Side-chain swaps in an antibody against ThiamineS protein

The target, bacterial ThiamineS protein: MVQITVKLFATLRNNRFKVDIREYPEGTTVLQVAEDLEIPEEELAITMVNGILLDVKHVLQDGDTLALFPPVGGG

The starting antibody Fv, with heavy (HC) and light (LC) chains each numbered sequentially: VH: QITLKESGPTLVKPTQTLTLTCTFSGFSIATDPPYASWIRQPPGKALEWLALILDEDFKANNPSLKSRLTVTKDTSKNQVVLTMTNMDPVDTATYYCARARGFLTYGYWGQGTLVTVSS VL: DIQMTQSPSSLSTSVGDRVTITCRASQGIDNKLAWYQQKPGKAPKLLIYEASRLQSGVASRFSGSGSGTDFTFTISSLQPEDVATYFCQQYYIGPATFGQGTKLEIK

A model of the two together, with the target as the first chain:
Amino acid sequence: MVQITVKLFATLRNNRFKVDIREYPEGTTVLQVAEDLEIPEEELAITMVNGILLDVKHVLQDGDTLALFPPVGGG
Amino acid sequence: QITLKESGPTLVKPTQTLTLTCTFSGFSIATDPPYASWIRQPPGKALEWLALILDEDFKANNPSLKSRLTVTKDTSKNQVVLTMTNMDPVDTATYYCARARGFLTYGYWGQGTLVTVSS
Amino acid sequence: DIQMTQSPSSLSTSVGDRVTITCRASQGIDNKLAWYQQKPGKAPKLLIYEASRLQSGVASRFSGSGSGTDFTFTISSLQPEDVATYFCQQYYIGPATFGQGTKLEIK
Repeated sequence: MVQITVKLFATLRNNRFKVDIREYPEGTTVLQVAEDLEIPEEELAITMVNGILLDVKHVLQDGDTLALFPPVGGG
Repeated sequence: QITLKESGPTLVKPTQTLTLTCTFSGFSIATDPPYASWIRQPPGKALEWLALILDEDFKANNPSLKSRLTVTKDTSKNQVVLTMTNMDPVDTATYYCARARGFLTYGYWGQGTLVTVSS
Repeated sequence: DIQMTQSPSSLSTSVGDRVTITCRASQGIDNKLAWYQQKPGKAPKLLIYEASRLQSGVASRFSGSGSGTDFTFTISSLQPEDVATYFCQQYYIGPATFGQGTKLEIK
């Protein structure tokens, strides 16, 4: 099991949380964490692990901080 | 309509700290996040992404520039501020602020400001 | 970092011609690719995002295609106002990276 600090931003917080510590099997990807949280892939515009912008296929490691941000606004 | 404008010094000396501001018009960053990035273009070269600030606690810097970059917002002036330490002649470029749309694609750009680093 | 390689570096052609520019990513970026137009002394203008989606207010003669590593930008019928440098940008992973550009001129 790996322990991940998950931070959600903007509308992703709605009916969820701002920050939570969660456990996942080794080999869990960013996308799989989002699926667990019932966040559709189209709502994952920006993903960051330990301050580094990464893709949804990235495999998380024990102690990682994952930040998820939805598509940003602007005309 | 939304517009962005960069301002700051056009000439800095090597080792000095550069401070640039991006002023937003057409909305308030006190109520809507800036979704802003700083991007520079050395003369005749490709654009280089420097840093972003999406909302108050979501920031990222280009790892190649390490801790030289700080991005903050000043809601009272409707501005985003870039600070870049230890300037060097290779940092000579036109500096843009840009506002993201949807994803990290940039639909709104300032006019840019040329910063020359020279003794 | 993902390197973006554009081809050709410059292109000279005639009004009304079809223009094709390619962009290759050093690794797979799904469809997270944008195309920009930049005229001398001006900021870039976003034309296309998600490889093929036309930005609002952009003329329909511009189009894009591709996914993964190989992407194509097309102007179906070149107009005089299309003289510019065109470049791609990946936004799949940080830092965002840009191609060196393709300078388009009219003969």

Every structure and outcome here was computed, and none rests on a measurement.

1. The first variant paired HC Y35R in CDR-H1 with HC R101T in CDR-H3, and was inferior to the starting design by the score. The tyrosine had rested against target V72, while HC R101 had only grazed target V72, G73 and G74. The variant could not be placed reliably on the target. Putting a charge where a ring met a nonpolar side chain was a plausible cost, though neither swap was tested alone.

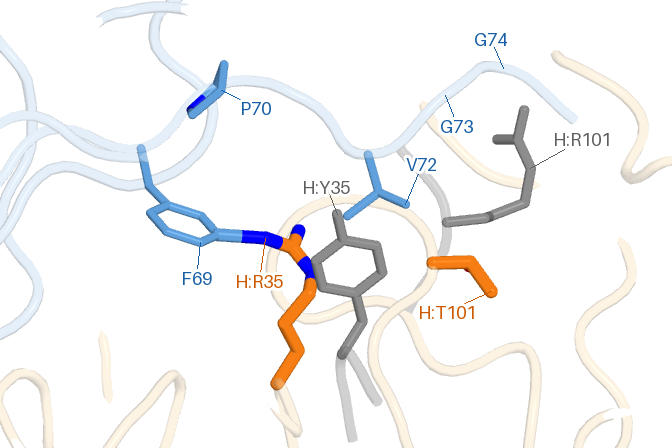
HC Y35R and R101T near target F69, P70 and V72 to G74, with old side chains in gray, new ones in orange and target residues in blue. The close-ups each come from a single predicted structure, whose polar contacts are dashed; the text counts only contacts that most of the models share.

2. HC L54Y and D57G, both in CDR-H2, had a negative predicted effect. The leucine had nestled against target I46 and F69, and the aspartate had just reached target F9. No dependable model of the complex emerged. Tyrosine may have been too bulky for the leucine's spot, or glycine may have loosened the loop.

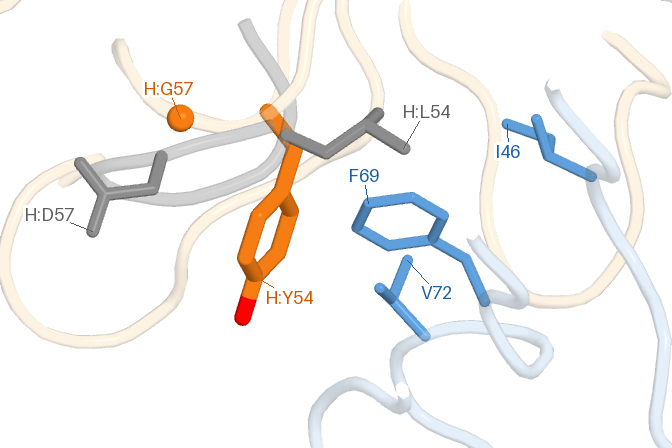
HC L54Y and D57G with target I46, F69 and V72.

3. Combining HC D55K, R101I and Y108Q with LC G94L was computed to be strongly unfavorable, so the starting design stayed in place. HC Y108 had lain against target G74 and G75, hydrogen bonding to the latter's backbone, and LC G94 had shared a backbone hydrogen bond with target L53. The other two residues had made little steady contact. Without a trustworthy structure, the damage could not be traced to any one swap.

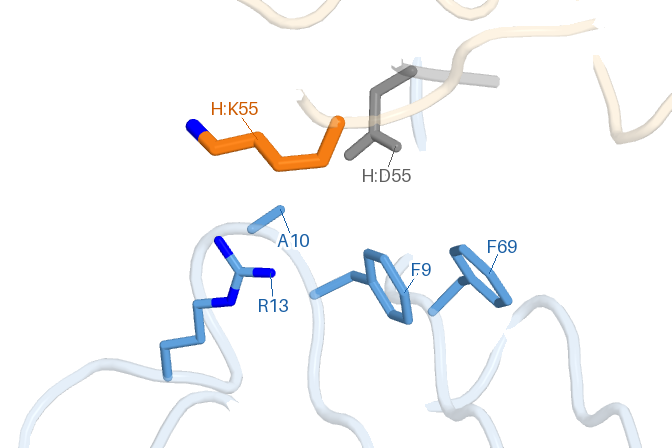
HC D55K with target F9, A10, R13 and F69.

4. A variant carrying HC E56P, F58E, R101V and F103S was far superior by the score and became the best design so far. HC F58 had sat against target F9, M48, A67 and F69. Glutamate still touched both rings and added a salt bridge to target K7, apparently suiting a spot where nonpolar surface met a positive charge. HC F103 had leaned on target A45, whereas the small serine hydrogen bonded to that residue's backbone. HC position 56 had no steady contact either way, and HC V101 only brushed target V72. Elsewhere, HC Y35 gained contact with target I46 and a hydrogen bond to the backbone of target P70, while HC Y108 let go of target G75. The new polar pairings were likely contributors, but the gain belonged to all four swaps together.

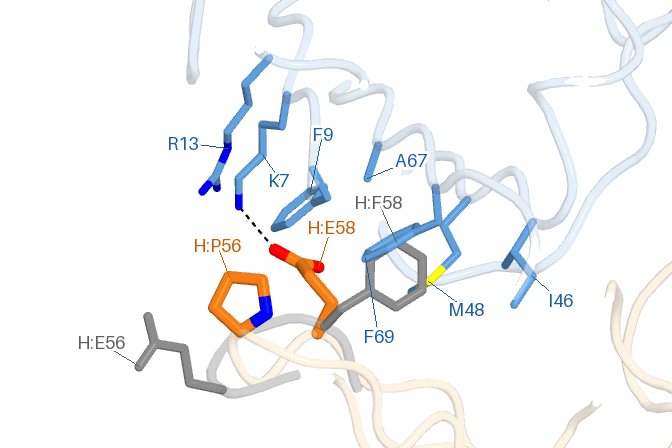
HC F58E and E56P with target K7, F9, M48, A67 and F69.

5. The predicted effect of HC G102V, in CDR-H3, was negative relative to the best design so far. Glycine had formed a backbone-to-backbone hydrogen bond with target V72, but valine made no lasting contact. HC A60 also came away from target L53, and HC L104 from target I46. Glycine can adopt backbone shapes that other residues resist, and the loop probably needed that freedom, or the small size, to reach target V72.

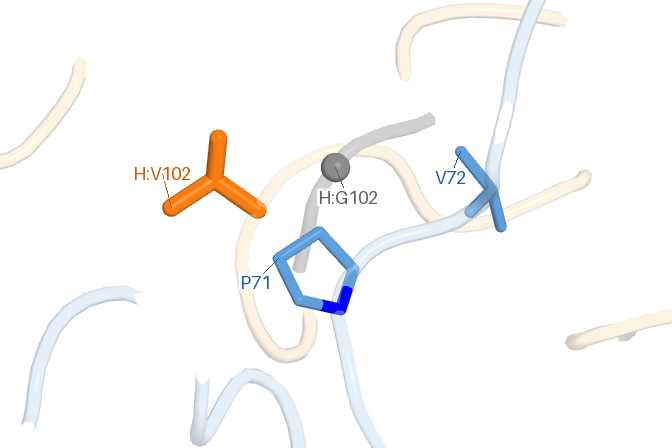
HC G102V with target P71 and V72.

6. LC G94S, in CDR-L3, was computed to be unfavorable. Serine preserved the backbone hydrogen bond to target L53, added another to that backbone and pressed against the residue. However, HC W49, L52 and A60 all lost touch with the same leucine. Even a small side chain here seemed to keep target L53 from settling against the heavy chain, outweighing the local gains.

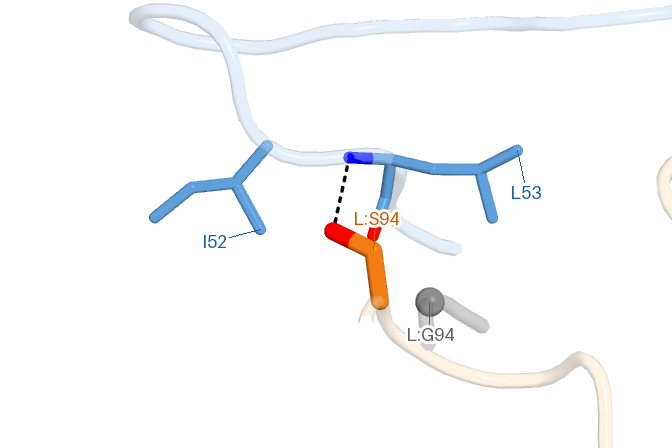
LC G94S with target I52 and L53.

7. With HC S103I as its only swap, the next variant was far inferior by the score. Isoleucine touched target A45 but lacked the hydroxyl needed to hydrogen bond to its backbone. This suggested that a small polar group served the site better than nonpolar bulk, consistent with the earlier variant in which serine replaced phenylalanine.

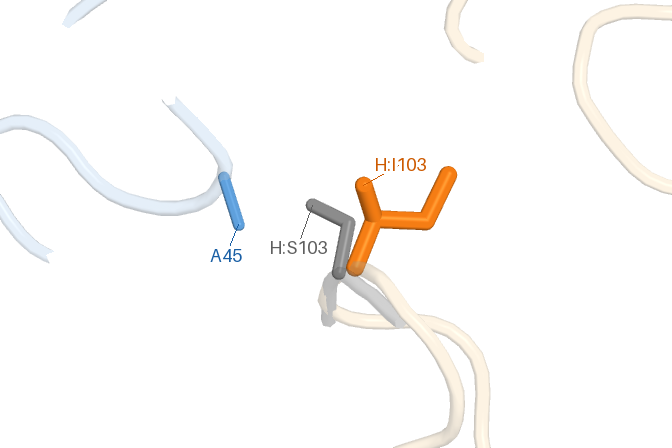
HC S103I with target A45.

8. LC G94W had a strongly negative predicted effect. Tryptophan lay against target L53, but the glycine's backbone hydrogen bond to it was gone. HC W49 and A60 also parted from target L53, and HC Y35 lost its bond to the backbone of target P70. As with serine, an added side chain appeared to crowd out the leucine's other partners.

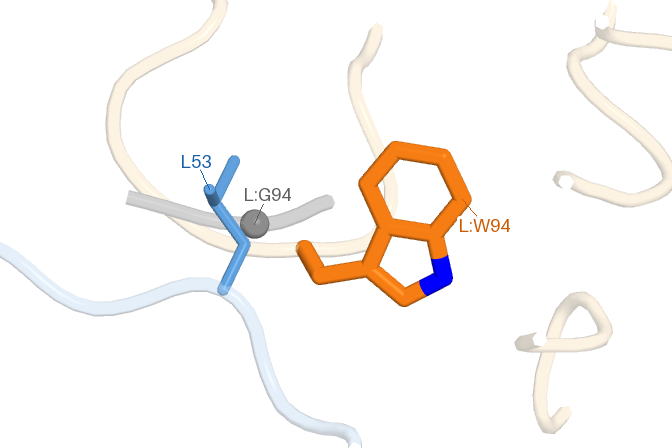
LC G94W with target L53.

9. Together, HC E58V and A60I were computed to be unfavorable, leaving variant 4 as the best design so far. Valine retained contact with target F9 and F69 and reached M48, but gave up the salt bridge to target K7. Isoleucine kept the alanine's contact with target L53 and also met target M48. The extra nonpolar contact probably failed to repay the lost charge pair, although the isoleucine could have carried its own cost.

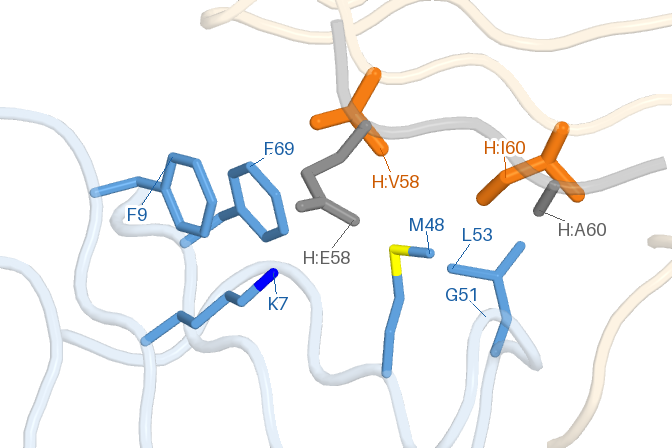
HC E58V and A60I with target K7, F9, M48, L53 and F69.

10. For HC P56I with T105Y, the predicted effect was positive, and both swaps were carried forward. Neither position touched the target steadily, before or after. HC Y35 actually lost its contact with target I46 and its hydrogen bond to target P70, so the contacts did not explain the improvement.

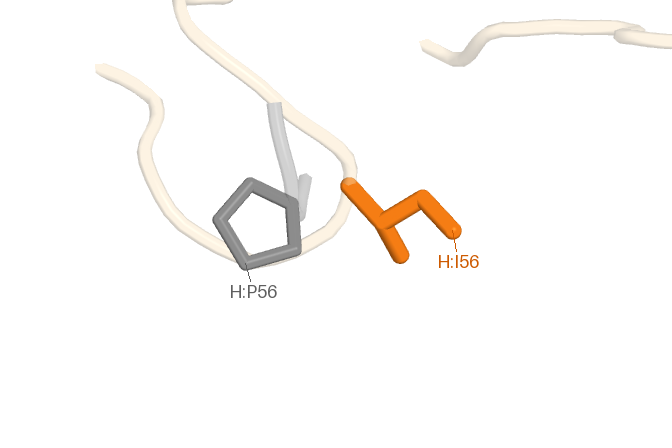
HC P56I, with the old binder laid onto the new pose and no target residue near enough to draw.

11. The pair HC Y35M and G102M was far inferior to variant 10 by the score. HC M35 kept the tyrosine's contacts with target F69 and V72 and added I46. HC M102 rested on target P71 and lost the backbone bond to target V72, which HC V101 took over. HC P33 reached target V72 and HC E58 reached target A67, but HC W49, L52 and A60 all separated from target L53. That separation may have mattered more than the new contacts, and either swap could have caused it.

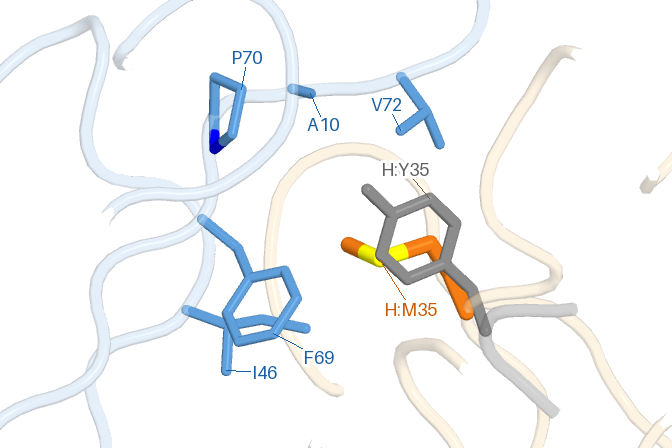
HC Y35M with target I46, F69, P70 and V72.

12. HC G102S and L104I, both in CDR-H3, were computed to be unfavorable. Isoleucine met target I46 and L53 just as leucine had. Serine lost the backbone bond to target V72 and only skimmed target L44, A45 and P71. HC P33 and Y35 gained contacts, but HC S103 sat less snugly on target A45 and LC Y92 lost a hydrogen bond to target D55. Given variant 5, removing the glycine was the likelier cause.

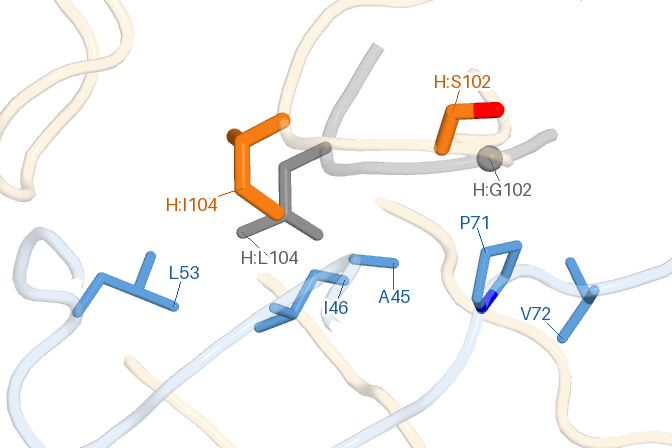
HC G102S and L104I with target A45, I46, L53, P71 and V72.

13. The predicted effect of HC E58D, G102D and S103T plus LC I93P was strongly negative. HC D58 kept the salt bridge to target K7 and the contacts with target F9 and F69. HC D102 traded the bond to target V72 for contact with P71, and HC T103 touched target A45 without bonding to it, hinting that a hydroxyl alone was not enough. LC P93 stayed on target L54 and reached D55, and HC Y35 regained target I46. Meanwhile, LC D30 lost its salt bridge to target K57, and LC Y92 its hydrogen bond to target D55. These scattered polar losses probably added up.

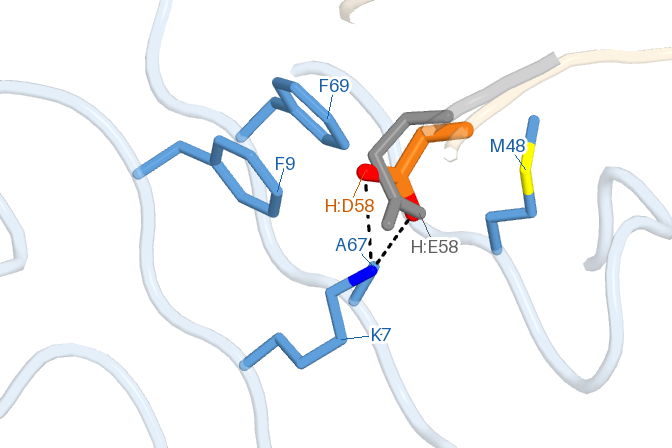
HC E58D with target K7, F9, M48, A67 and F69.

14. A variant with HC E58R, A100V and G102P and LC Y92D was computed to be highly unfavorable, so variant 10 remained the best design so far. The antibody was modelled in a different pose. HC R58 left target K7, F9 and F69 to hydrogen bond with target T47 and the backbone of L54. HC V100 and P102 moved from target V72 to the region of target L53, and LC D92 abandoned target D55, scarcely reaching F9 and F69. In the old pose, arginine would have faced target K7 and aspartate target D55, so repulsion between like charges may have encouraged the shift.

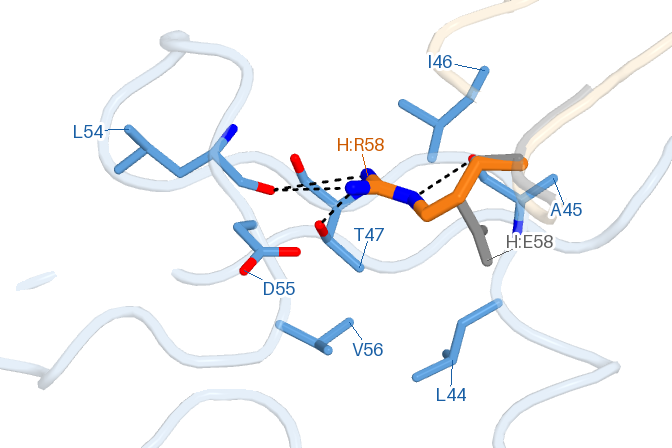
HC E58R with target I46, T47, L54 and D55, the old binder laid onto the new pose.

15. LC A96L, in CDR-L3, was superior by the score and was kept. Alanine had made no steady contact, while the longer leucine reached target L53. HC W49, L52 and L104 still touched that residue, and LC G94 held its backbone bond. The leucine presumably filled spare room beside a nonpolar side chain while leaving those partners in place.

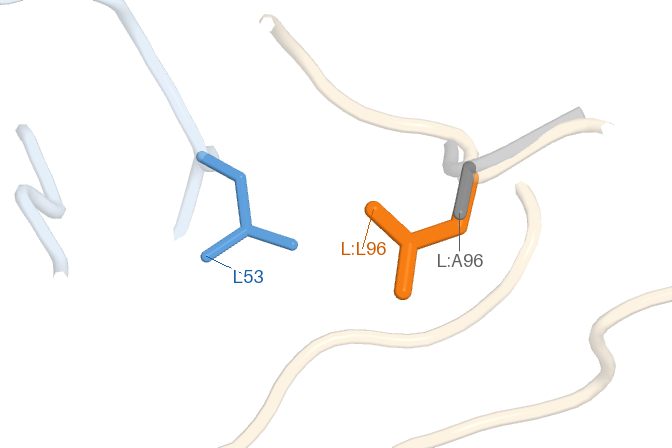
LC A96L with target L53.

Variant 15 was the best design overall, far superior to the start by the score, with a confidently predicted interface. It differed from the start by HC E56I, F58E, R101V, F103S and T105Y, and LC A96L.

Its sequence: VH: QITLKESGPTLVKPTQTLTLTCTFSGFSIATDPPYASWIRQPPGKALEWLALILDIDEKANNPSLKSRLTVTKDTSKNQVVLTMTNMDPVDTATYYCARAVGSLYYGYWGQGTLVTVSS VL: DIQMTQSPSSLSTSVGDRVTITCRASQGIDNKLAWYQQKPGKAPKLLIYEASRLQSGVASRFSGSGSGTDFTFTISSLQPEDVATYFCQQYYIGPLTFGQGTKLEIK

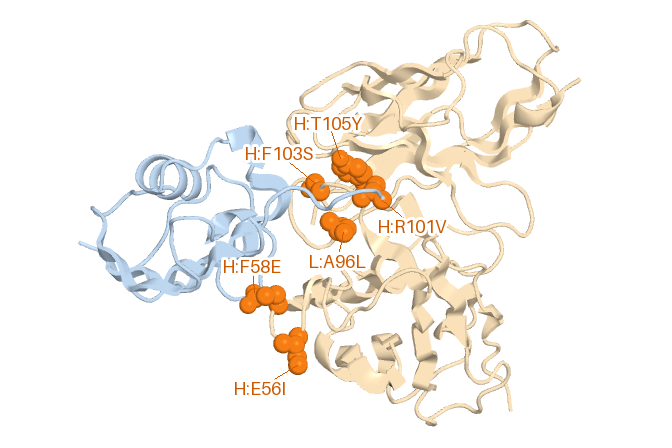
The whole final complex, with the target in pale blue, the binder in pale orange and side chains that differ from the start as orange spheres.

The predictions favored a binder that surrounded target L53 with nonpolar side chains, here HC W49, L52 and L104 and LC L96. Aromatic and aliphatic residues covered the neighboring surface: HC Y35 on target F69 and V72, HC L54 on target I46 and F69, and LC I93 on target L54.

Around those contacts, they favored well-matched polar groups. HC position 58 did best with glutamate facing target K7, and HC position 103 with serine bonded to the backbone of target A45. LC D30 paired with target K57, though it also lay near the like charge of target D55, and LC Y92 hydrogen bonded to both.

Finally, the predictions favored glycine at HC 102 and LC 94, where the antibody's backbone bonded directly to that of target V72 and L53, respectively. Every variant that replaced either glycine fared worse. They also argued against nonpolar bulk at HC 103, against removing or reversing the charge at HC 58, and against new contacts that came at the expense of the packing around target L53.